Designing an antibody Fv against a Verticiella heavy-metal-associated domain

This site asks a binder to cover mixed chemistry: a helix face of mostly small side chains, a neighbouring strand whose backbone offers hydrogen bonds, and nearby charges of both signs. The target is a heavy-metal-associated domain-containing protein from Verticiella, possibly just one domain of it.

Target sequence: MTTQSITLPVQGVTCGGCVATLQRVLGGLPGVASVAVEPASGRTEVRYDPARTDRSAMVQAVQDAGYDVA

Starting Fv: VH: QVQLVQSGAEVKKPGSSVKVSCKASGGTFSNNPISWVRQAPGQGLEWMGGIIAKFGLVNYAQKFQGRVTITADESTSTAYMELSSLRSEDTAVYYCARPQDDTEFVVNFGAIPLGIWGQGTTVTVSS VL: QSALTQPASVSASPGQSITISCTGTSSDVVFWDLVSWYQQHPGKAPKLLIFDVSKRPSGVSHRFSGSKSGNTASLTISGLQAEDEADYYCASPENANRKVFGTGTKVTVL

The predicted pose of the binder on its target:
Amino acid sequence: MTTQSITLPVQGVTCGGCVATLQRVLGGLPGVASVAVEPASGRTEVRYDPARTDRSAMVQAVQDAGYDVA
Amino acid sequence: QVQLVQSGAEVKKPGSSVKVSCKASGGTFSNNPISWVRQAPGQGLEWMGGIIAKFGLVNYAQKFQGRVTITADESTSTAYMELSSLRSEDTAVYYCARPQDDTEFVVNFGAIPLGIWGQGTTVTVSS
Amino acid sequence: QSALTQPASVSASPGQSITISCTGTSSDVVFWDLVSWYQQHPGKAPKLLIFDVSKRPSGVSHRFSGSKSGNTASLTISGLQAEDEADYYCASPENANRKVFGTGTKVTVL
């Protein structure tokens, strides 16, 4: 598999529990290889297999957890 | 520079628990993942789980789910791994490990390379 | 059983080159762009040799190189030296939350 990177500007990620939730939700998606969250901004970098997942699935997972993506 | 120093060797009986400590120095502790990896005699490395202390983020390998508990104390920069219901197969060297460089990003356990390792803690389980 | 299989042992004479394979049981389980390699001398903790398939951390000899093809990652040791006698492990994300190590390869320098 060859991974790609995407940046998701997730809103409202300013607490420890928020970061942990994002990591679990995105990291649990099929085809996601890494999740890197910058706590100060909510900037979330995801490395993933585009054959198994896409931006739409990632945004849905984040929104289902209660956060908006800009 | 960054060092991980582990607690000393332990001899345990079957059915008991062991708690191994891993103290970090020389870098930031709270934001960086600490992984636990074990190695039974003559066997390979097994990733057991890890913690990112500041965020209470803990993940376990499926094999150890239900028997392993990984915790941390930010005030002492120490991570802990506790393995319960010990069996003879749990005889192994237990290592803690973390990434080489400190990071401003919170990065999960799967992809991060393990550049810094503790010296290992031998746990022997025998009757 | 491990998701990453390596040969149990490899041996060669000083100066020769060897290649250690790391093969997945399913390509959907392994992220081959993110394979790392570790060296472990007897009685010592592992040491990171290679990350992201082919990148070397500072201080690691250029004699160590990594590659991937299909469902296999490879570590190559050129100009084999006595100090290279050790165990070698590949590792990959199982997913973002979990890491898996290969079965390990013992390298013997004849």

All complexes here are computer models, and every binding outcome is a prediction drawn from them. Binder residues carry H: or L: for the heavy or light chain, target residues have no prefix, and numbering is sequential along each chain. Each step modifies the template, meaning the best design so far.

At the start, CDR-H2 lies on the helix around V19 and Q23, while CDR-H3 follows the strand from V35 to E38. CDR-L1 covers the target's N-terminal region and A33, and CDR-L3 sits by G27 and V32.

Step 1 combines H:E104->V with L:F31->Y. The glutamate only grazes V37, E38 and P39, while the phenylalanine rests against T3, G31, V32 and A33. By the model, binding is about as likely as before, so the template stays. The valine just brushes P39, the tyrosine keeps only A33, and L:D28 loses its backbone hydrogen bond to R52. L:L34 gains A33, which may partly compensate.

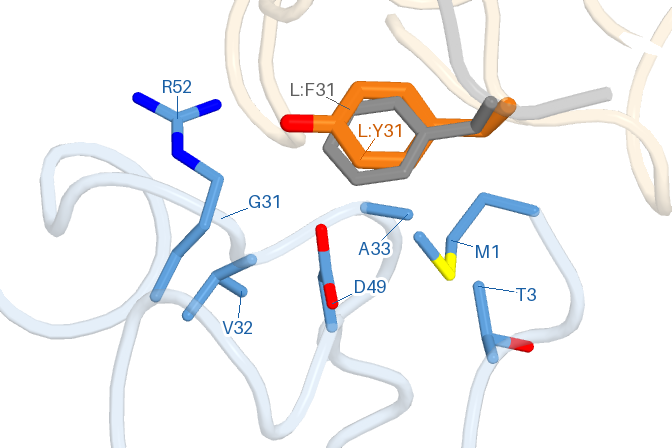
L:F31->Y near T3, G31, V32 and A33, with the old side chain gray, the new one orange and target residues blue. Here and below, any dashes link polar atoms that lie close in one sampled model; the description keeps to bonds found in a majority of the models.

Step 2 makes H:V107->A and H:A111->V in CDR-H3, where the valine sits on A36 and the alanine skims A33 and S34. The model finds this design less likely to bind, and it is dropped. H:V111 now meets S34, but H:A107 hardly reaches Q23, V35 or A36. Weaker cover of A36 is a plausible cause, though either substitution could be responsible.

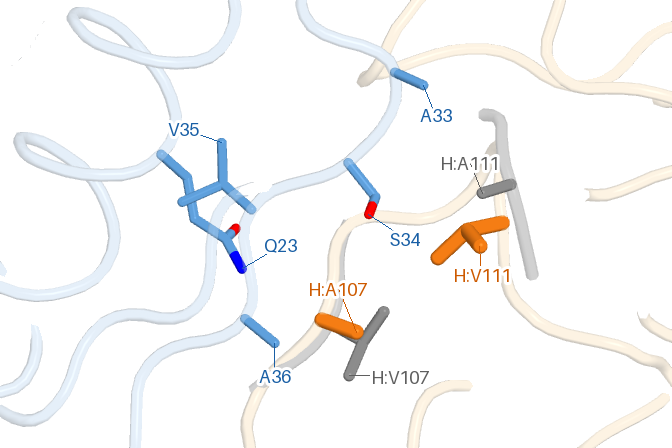
H:V107->A and H:A111->V beside A33, S34, V35 and A36.

Step 3 pairs L:L34->N with L:N97->E, replacing residues that lie against R47 and G27, respectively. Binding becomes far less likely in the model, and the pair is discarded. The complex cannot be placed reliably, so there are no new contacts to read. Lost nonpolar contact with R47 or a poorly accommodated charge near G27 might be to blame.

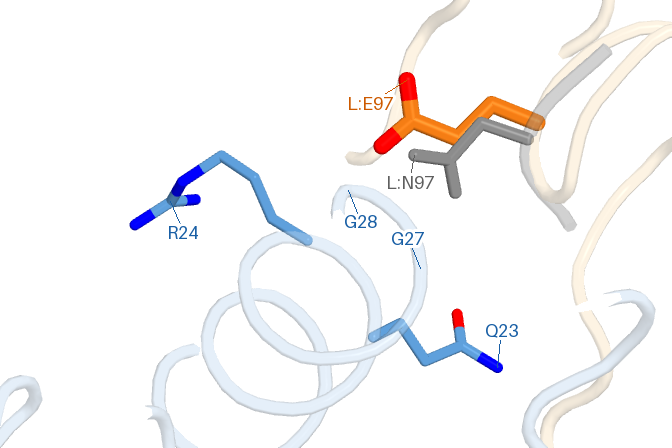
L:N97->E with Q23, R24, G27 and G28.

Step 4 is H:L57->F, at a CDR-H2 leucine that leans on Q23. The predicted chance of binding holds level, and leucine stays. The ring spreads across A20, Q23 and R24, so there seems to be room along the helix but little reward for filling it.

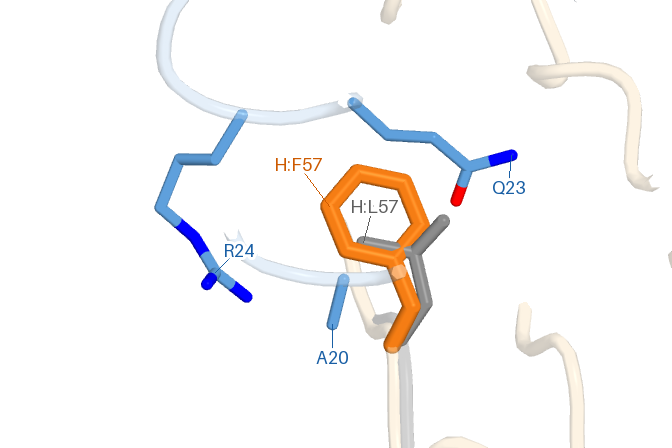
H:L57->F beside A20, Q23 and R24.

Step 5 changes the same leucine over Q23 with H:L57->M. The model sees no real difference, and the template is unchanged. Methionine touches A20 and Q23, and L:L34 picks up A33. This exposed helix surface apparently accepts hydrophobic side chains of several shapes.

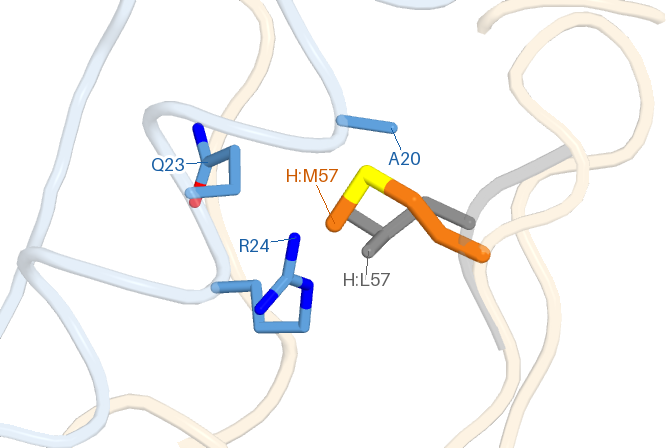
H:L57->M beside A20, Q23 and R24.

Step 6, H:V58->T, alters a neighbour with no lasting hold on the target. Modelled binding is no more or less likely, and valine remains. Threonine also stays clear of the target, so its hydroxyl presumably has nothing there to pair with.

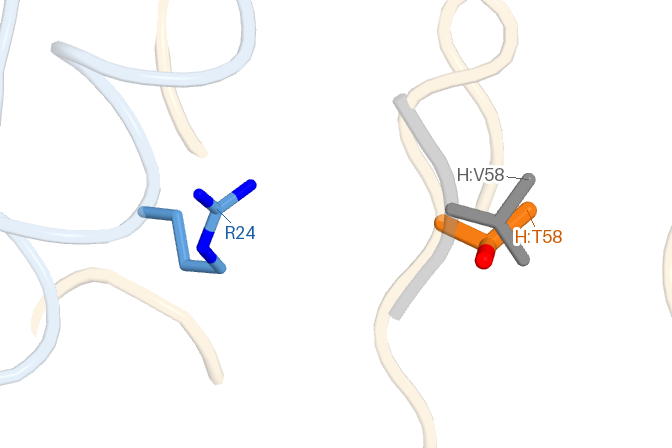
H:V58->T with R24.

Step 7 introduces H:V106->M. This valine contacts V19 and P39, and its backbone hydrogen-bonds to Q23 and to the backbone of V37. The variant is less likely to bind, by the model, and is set aside. Methionine preserves those bonds and the V19 contact, trading P39 for A20 and Q23, while L:A96 gains A33. These contacts do not clearly explain the decline.

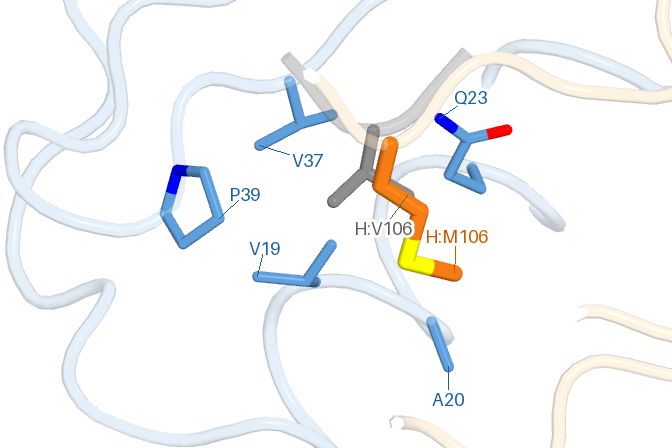
H:V106->M among V19, A20, Q23, V37 and P39.

Step 8 tries H:V106->H at that same valine between V19 and P39. This time the prediction hardly moves, and the template stands. Histidine lies on A36 and hydrogen-bonds to the V37 backbone, while H:F105 and H:V107 lose their hold on A36. Meanwhile L:V30 and L:A96 form backbone hydrogen bonds to R52 and G27, so light-chain gains may offset the disturbance in CDR-H3.

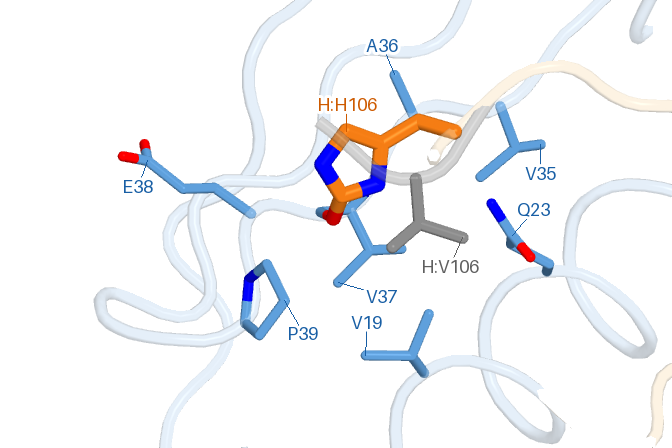
H:V106->H near V19, A36, V37 and P39.

Step 9, H:V58->W, returns to the valine that stands off the target. The model rates binding about equally likely, so valine is retained. The new residue hydrogen-bonds to R24 through its backbone, and L:L34 gains A33. The large ring itself finds no steady partner, suggesting that this side chain matters little to the interface.

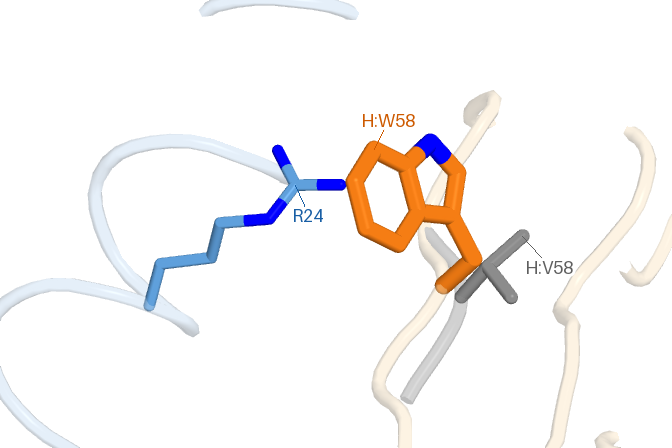
H:V58->W with R24.

Step 10 joins H:A111->L to L:F31->D. The alanine lightly touches A33 and S34, and the phenylalanine covers T3 and G31 through A33. This design is far less likely to bind in the model and goes no further. No dependable arrangement of the complex emerges. Aspartate may be a poor replacement for a ring on this uncharged patch, or leucine may crowd the strand.

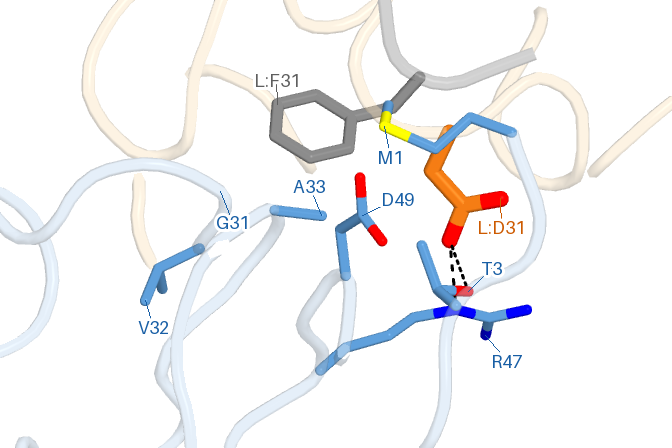
L:F31->D near T3, G31, V32 and A33.

Step 11 makes H:E104->Y, at the glutamate bordering V37 to P39, together with H:V106->M, at the valine on V19 and P39. Predicted binding becomes less likely, and neither is kept. Tyrosine finds no stable contact. Methionine meets V19 and Q23 but loses the backbone bond to V37, while H:F105 lets go of V37 and H:V107 of A36. Methionine is unfavourable alone in step 7, so it may account for the loss here too.

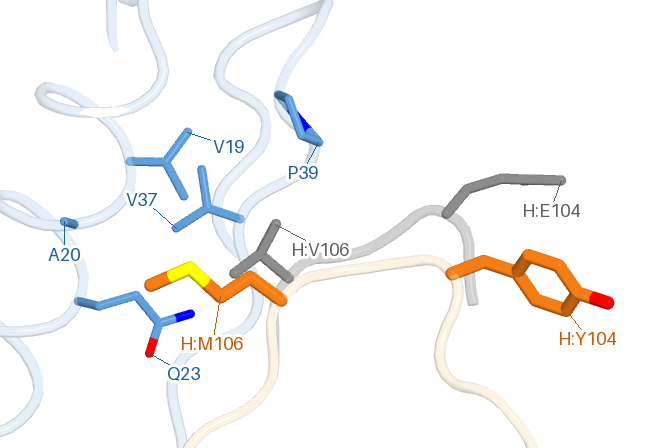
H:E104->Y and H:V106->M near V19, Q23, V37 and P39.

Step 12 couples H:F55->V with H:V106->R. Both original residues touch V19 and P39, and the phenylalanine also covers G16. The modelled likelihood of binding is essentially unchanged, leaving the template in place. H:V55 sits on G16, V19 and A20, arginine merely brushes A36 and V37, and H:N108 loses its hydrogen bond to Q23. The contacts do not show why these losses are tolerated, and the substitutions may offset each other.

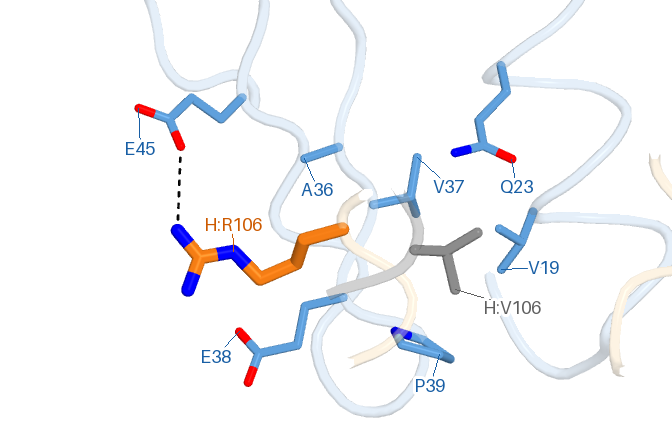
H:V106->R near A36, V37, E38 and E45.

Step 13 is L:S27->F, at a CDR-L1 serine in faint contact with M1. Binding looks about as likely to the model, and serine stays. The ring does not settle on the target, probably because this position is peripheral. L:D28 gains a salt bridge with R52, without evident benefit.

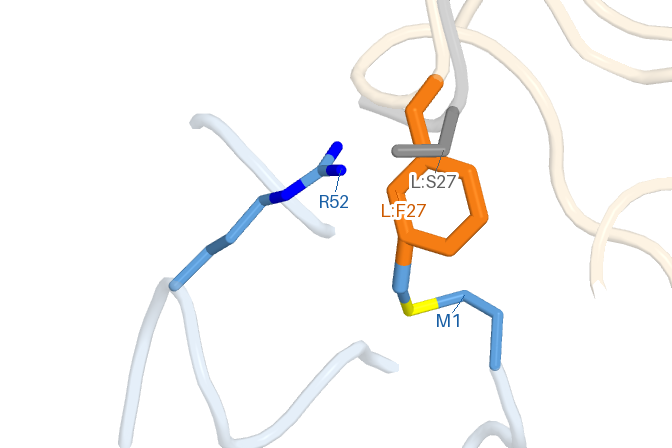
L:S27->F with M1 and R52.

Step 14 combines H:F55->P and H:N108->S. The phenylalanine covers G16, V19 and P39, while the asparagine hydrogen-bonds to Q23 and pairs its backbone with that of V35. The model judges this design more likely to bind, and it becomes the template. Proline lies on G16, V19 and A20, and L:D28 loses its backbone bond to R52. Serine gives up Q23 but keeps the backbone pairing and adds a side-chain hydrogen bond to the V35 backbone. That may fasten CDR-H3 to the strand, though neither substitution can be credited separately.

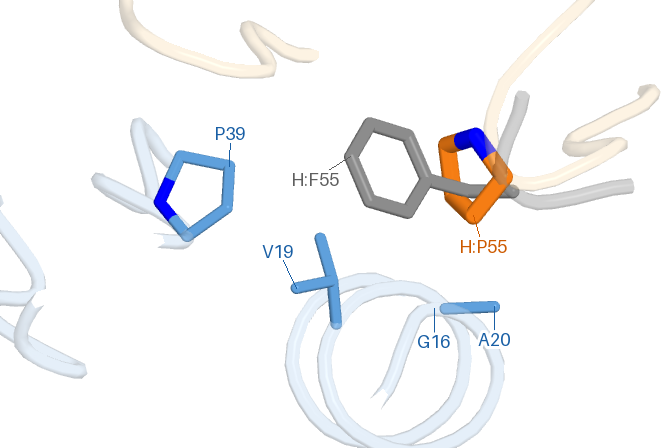
H:F55->P beside G16, V19, A20 and P39.

Step 15 makes H:E104->N, where the glutamate now only skims P39. Binding is more likely again, by the model, and asparagine joins the template. It makes only light contact with V37, E38 and P39. Removing a negative charge near E38 may ease repulsion. Valine and tyrosine also remove it without a gain, but both come with other substitutions, so a preference for a small polar residue remains tentative.

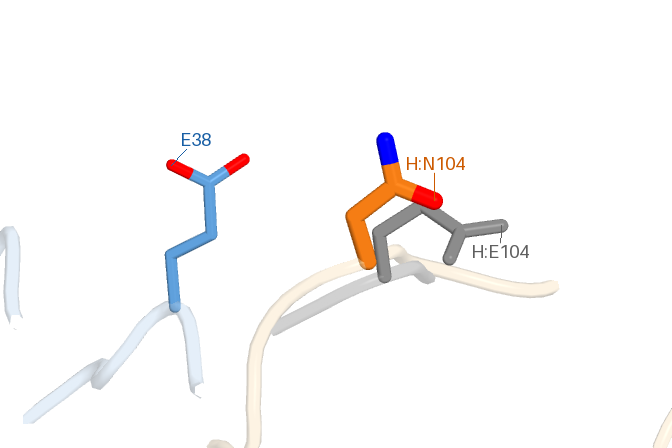
H:E104->N beside E38.

Step 16, L:A96->I, replaces a CDR-L3 alanine that touches G27 and V32 and shares a backbone hydrogen bond with V32. The result is more likely to bind in the model and is carried forward. Isoleucine gives up V32 and spans G27 and V35, plausibly filling a hydrophobic space between helix and strand. Other contacts shift too: H:N104 settles against E38, L:D28 forms a salt bridge with R52, and L:V30 reaches T3. H:L57 leaves Q23, and L:F31 leaves T3 and G31.

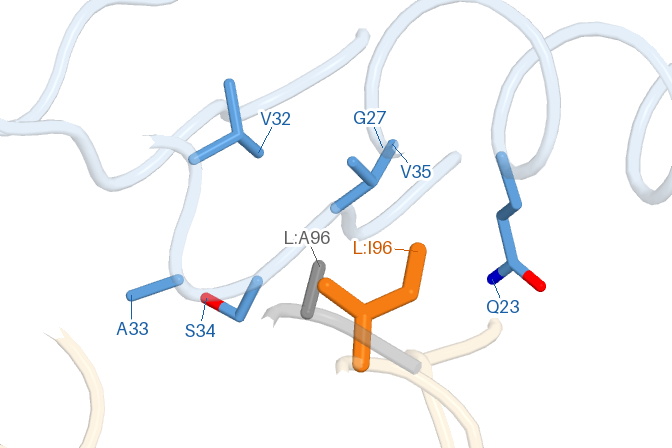
L:A96->I among G27, V32 and V35.

Step 17 tests H:P55->L, at the proline now resting on G16 and V19. The prediction stays about even, so proline remains. Leucine covers the same residues, while L:V29 loses M1. Nonpolar cover here seems to matter more than proline's rigidity.

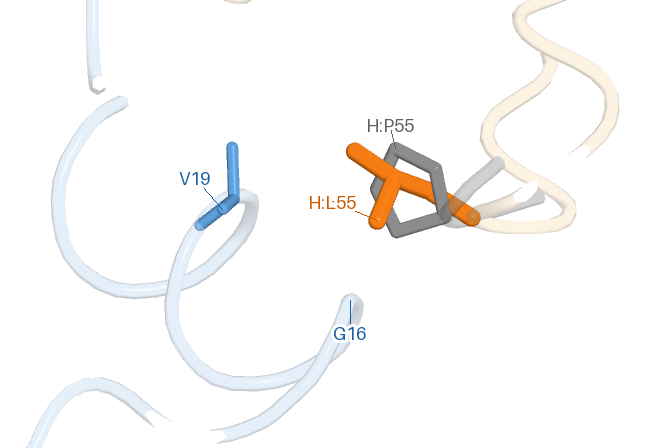
H:P55->L beside G16 and V19.

Step 18 is L:F31->W, at a phenylalanine that now touches only A33. By the model, binding is neither more nor less likely, and phenylalanine stays. Tryptophan also reaches only A33, so its extra surface apparently goes unused.

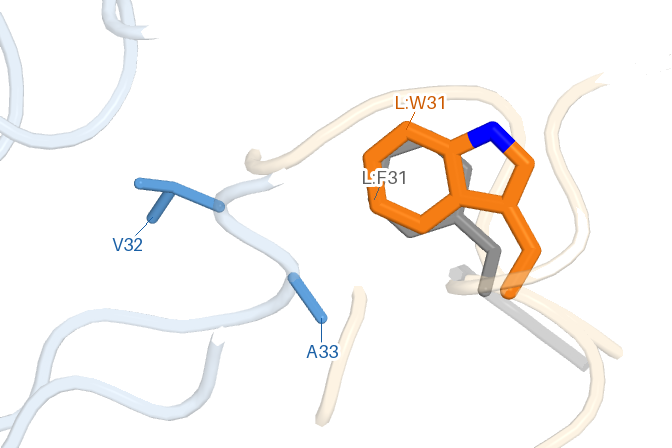
L:F31->W beside V32 and A33.

The best design carries H:F55->P, H:E104->N, H:N108->S and L:A96->I. It is predicted to be far more likely to bind than the starting Fv, and its interface is modelled with confidence.

Final Fv: VH: QVQLVQSGAEVKKPGSSVKVSCKASGGTFSNNPISWVRQAPGQGLEWMGGIIAKPGLVNYAQKFQGRVTITADESTSTAYMELSSLRSEDTAVYYCARPQDDTNFVVSFGAIPLGIWGQGTTVTVSS VL: QSALTQPASVSASPGQSITISCTGTSSDVVFWDLVSWYQQHPGKAPKLLIFDVSKRPSGVSHRFSGSKSGNTASLTISGLQAEDEADYYCASPENINRKVFGTGTKVTVL

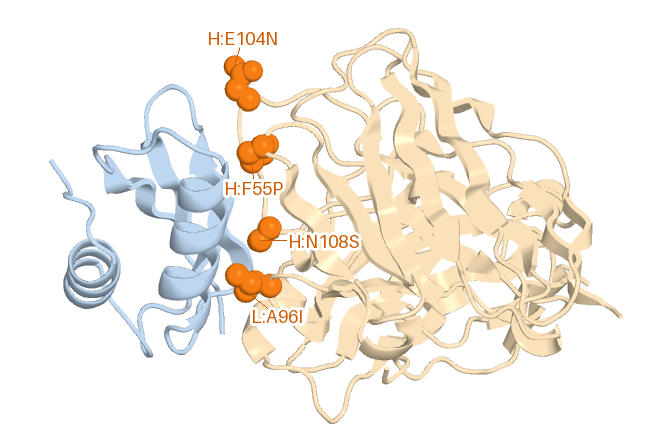
The final complex, with the target pale blue, the binder pale orange and side chains that differ from the start as orange spheres.

The predictions favor a CDR-H3 that follows the target's strand, with H:F105 across A36 to E38, R43 and E45, H:V106 bonded to the V37 backbone, and H:V107 over A36. They favor a small neutral polar residue at H:104 beside E38 and a branched hydrophobic one at L:96 between G27 and V35. Serine at H:108, bonded to V35, is favored in combination with proline at H:55, where leucine also serves over G16 and V19. In the final model, the light chain holds A33 with nonpolar side chains, including an aromatic L:31, and places L:D33 at T3, L:D28 at R52 and L:D52 at R47.

Extra bulk at H:57, H:58, L:27 or L:31 brings no predicted gain. The predictions argue against methionine at H:106 and against H:V107->A with H:A111->V. They argue most strongly against L:L34->N with L:N97->E and H:A111->L with L:F31->D, although the harmful member of each pair is unresolved.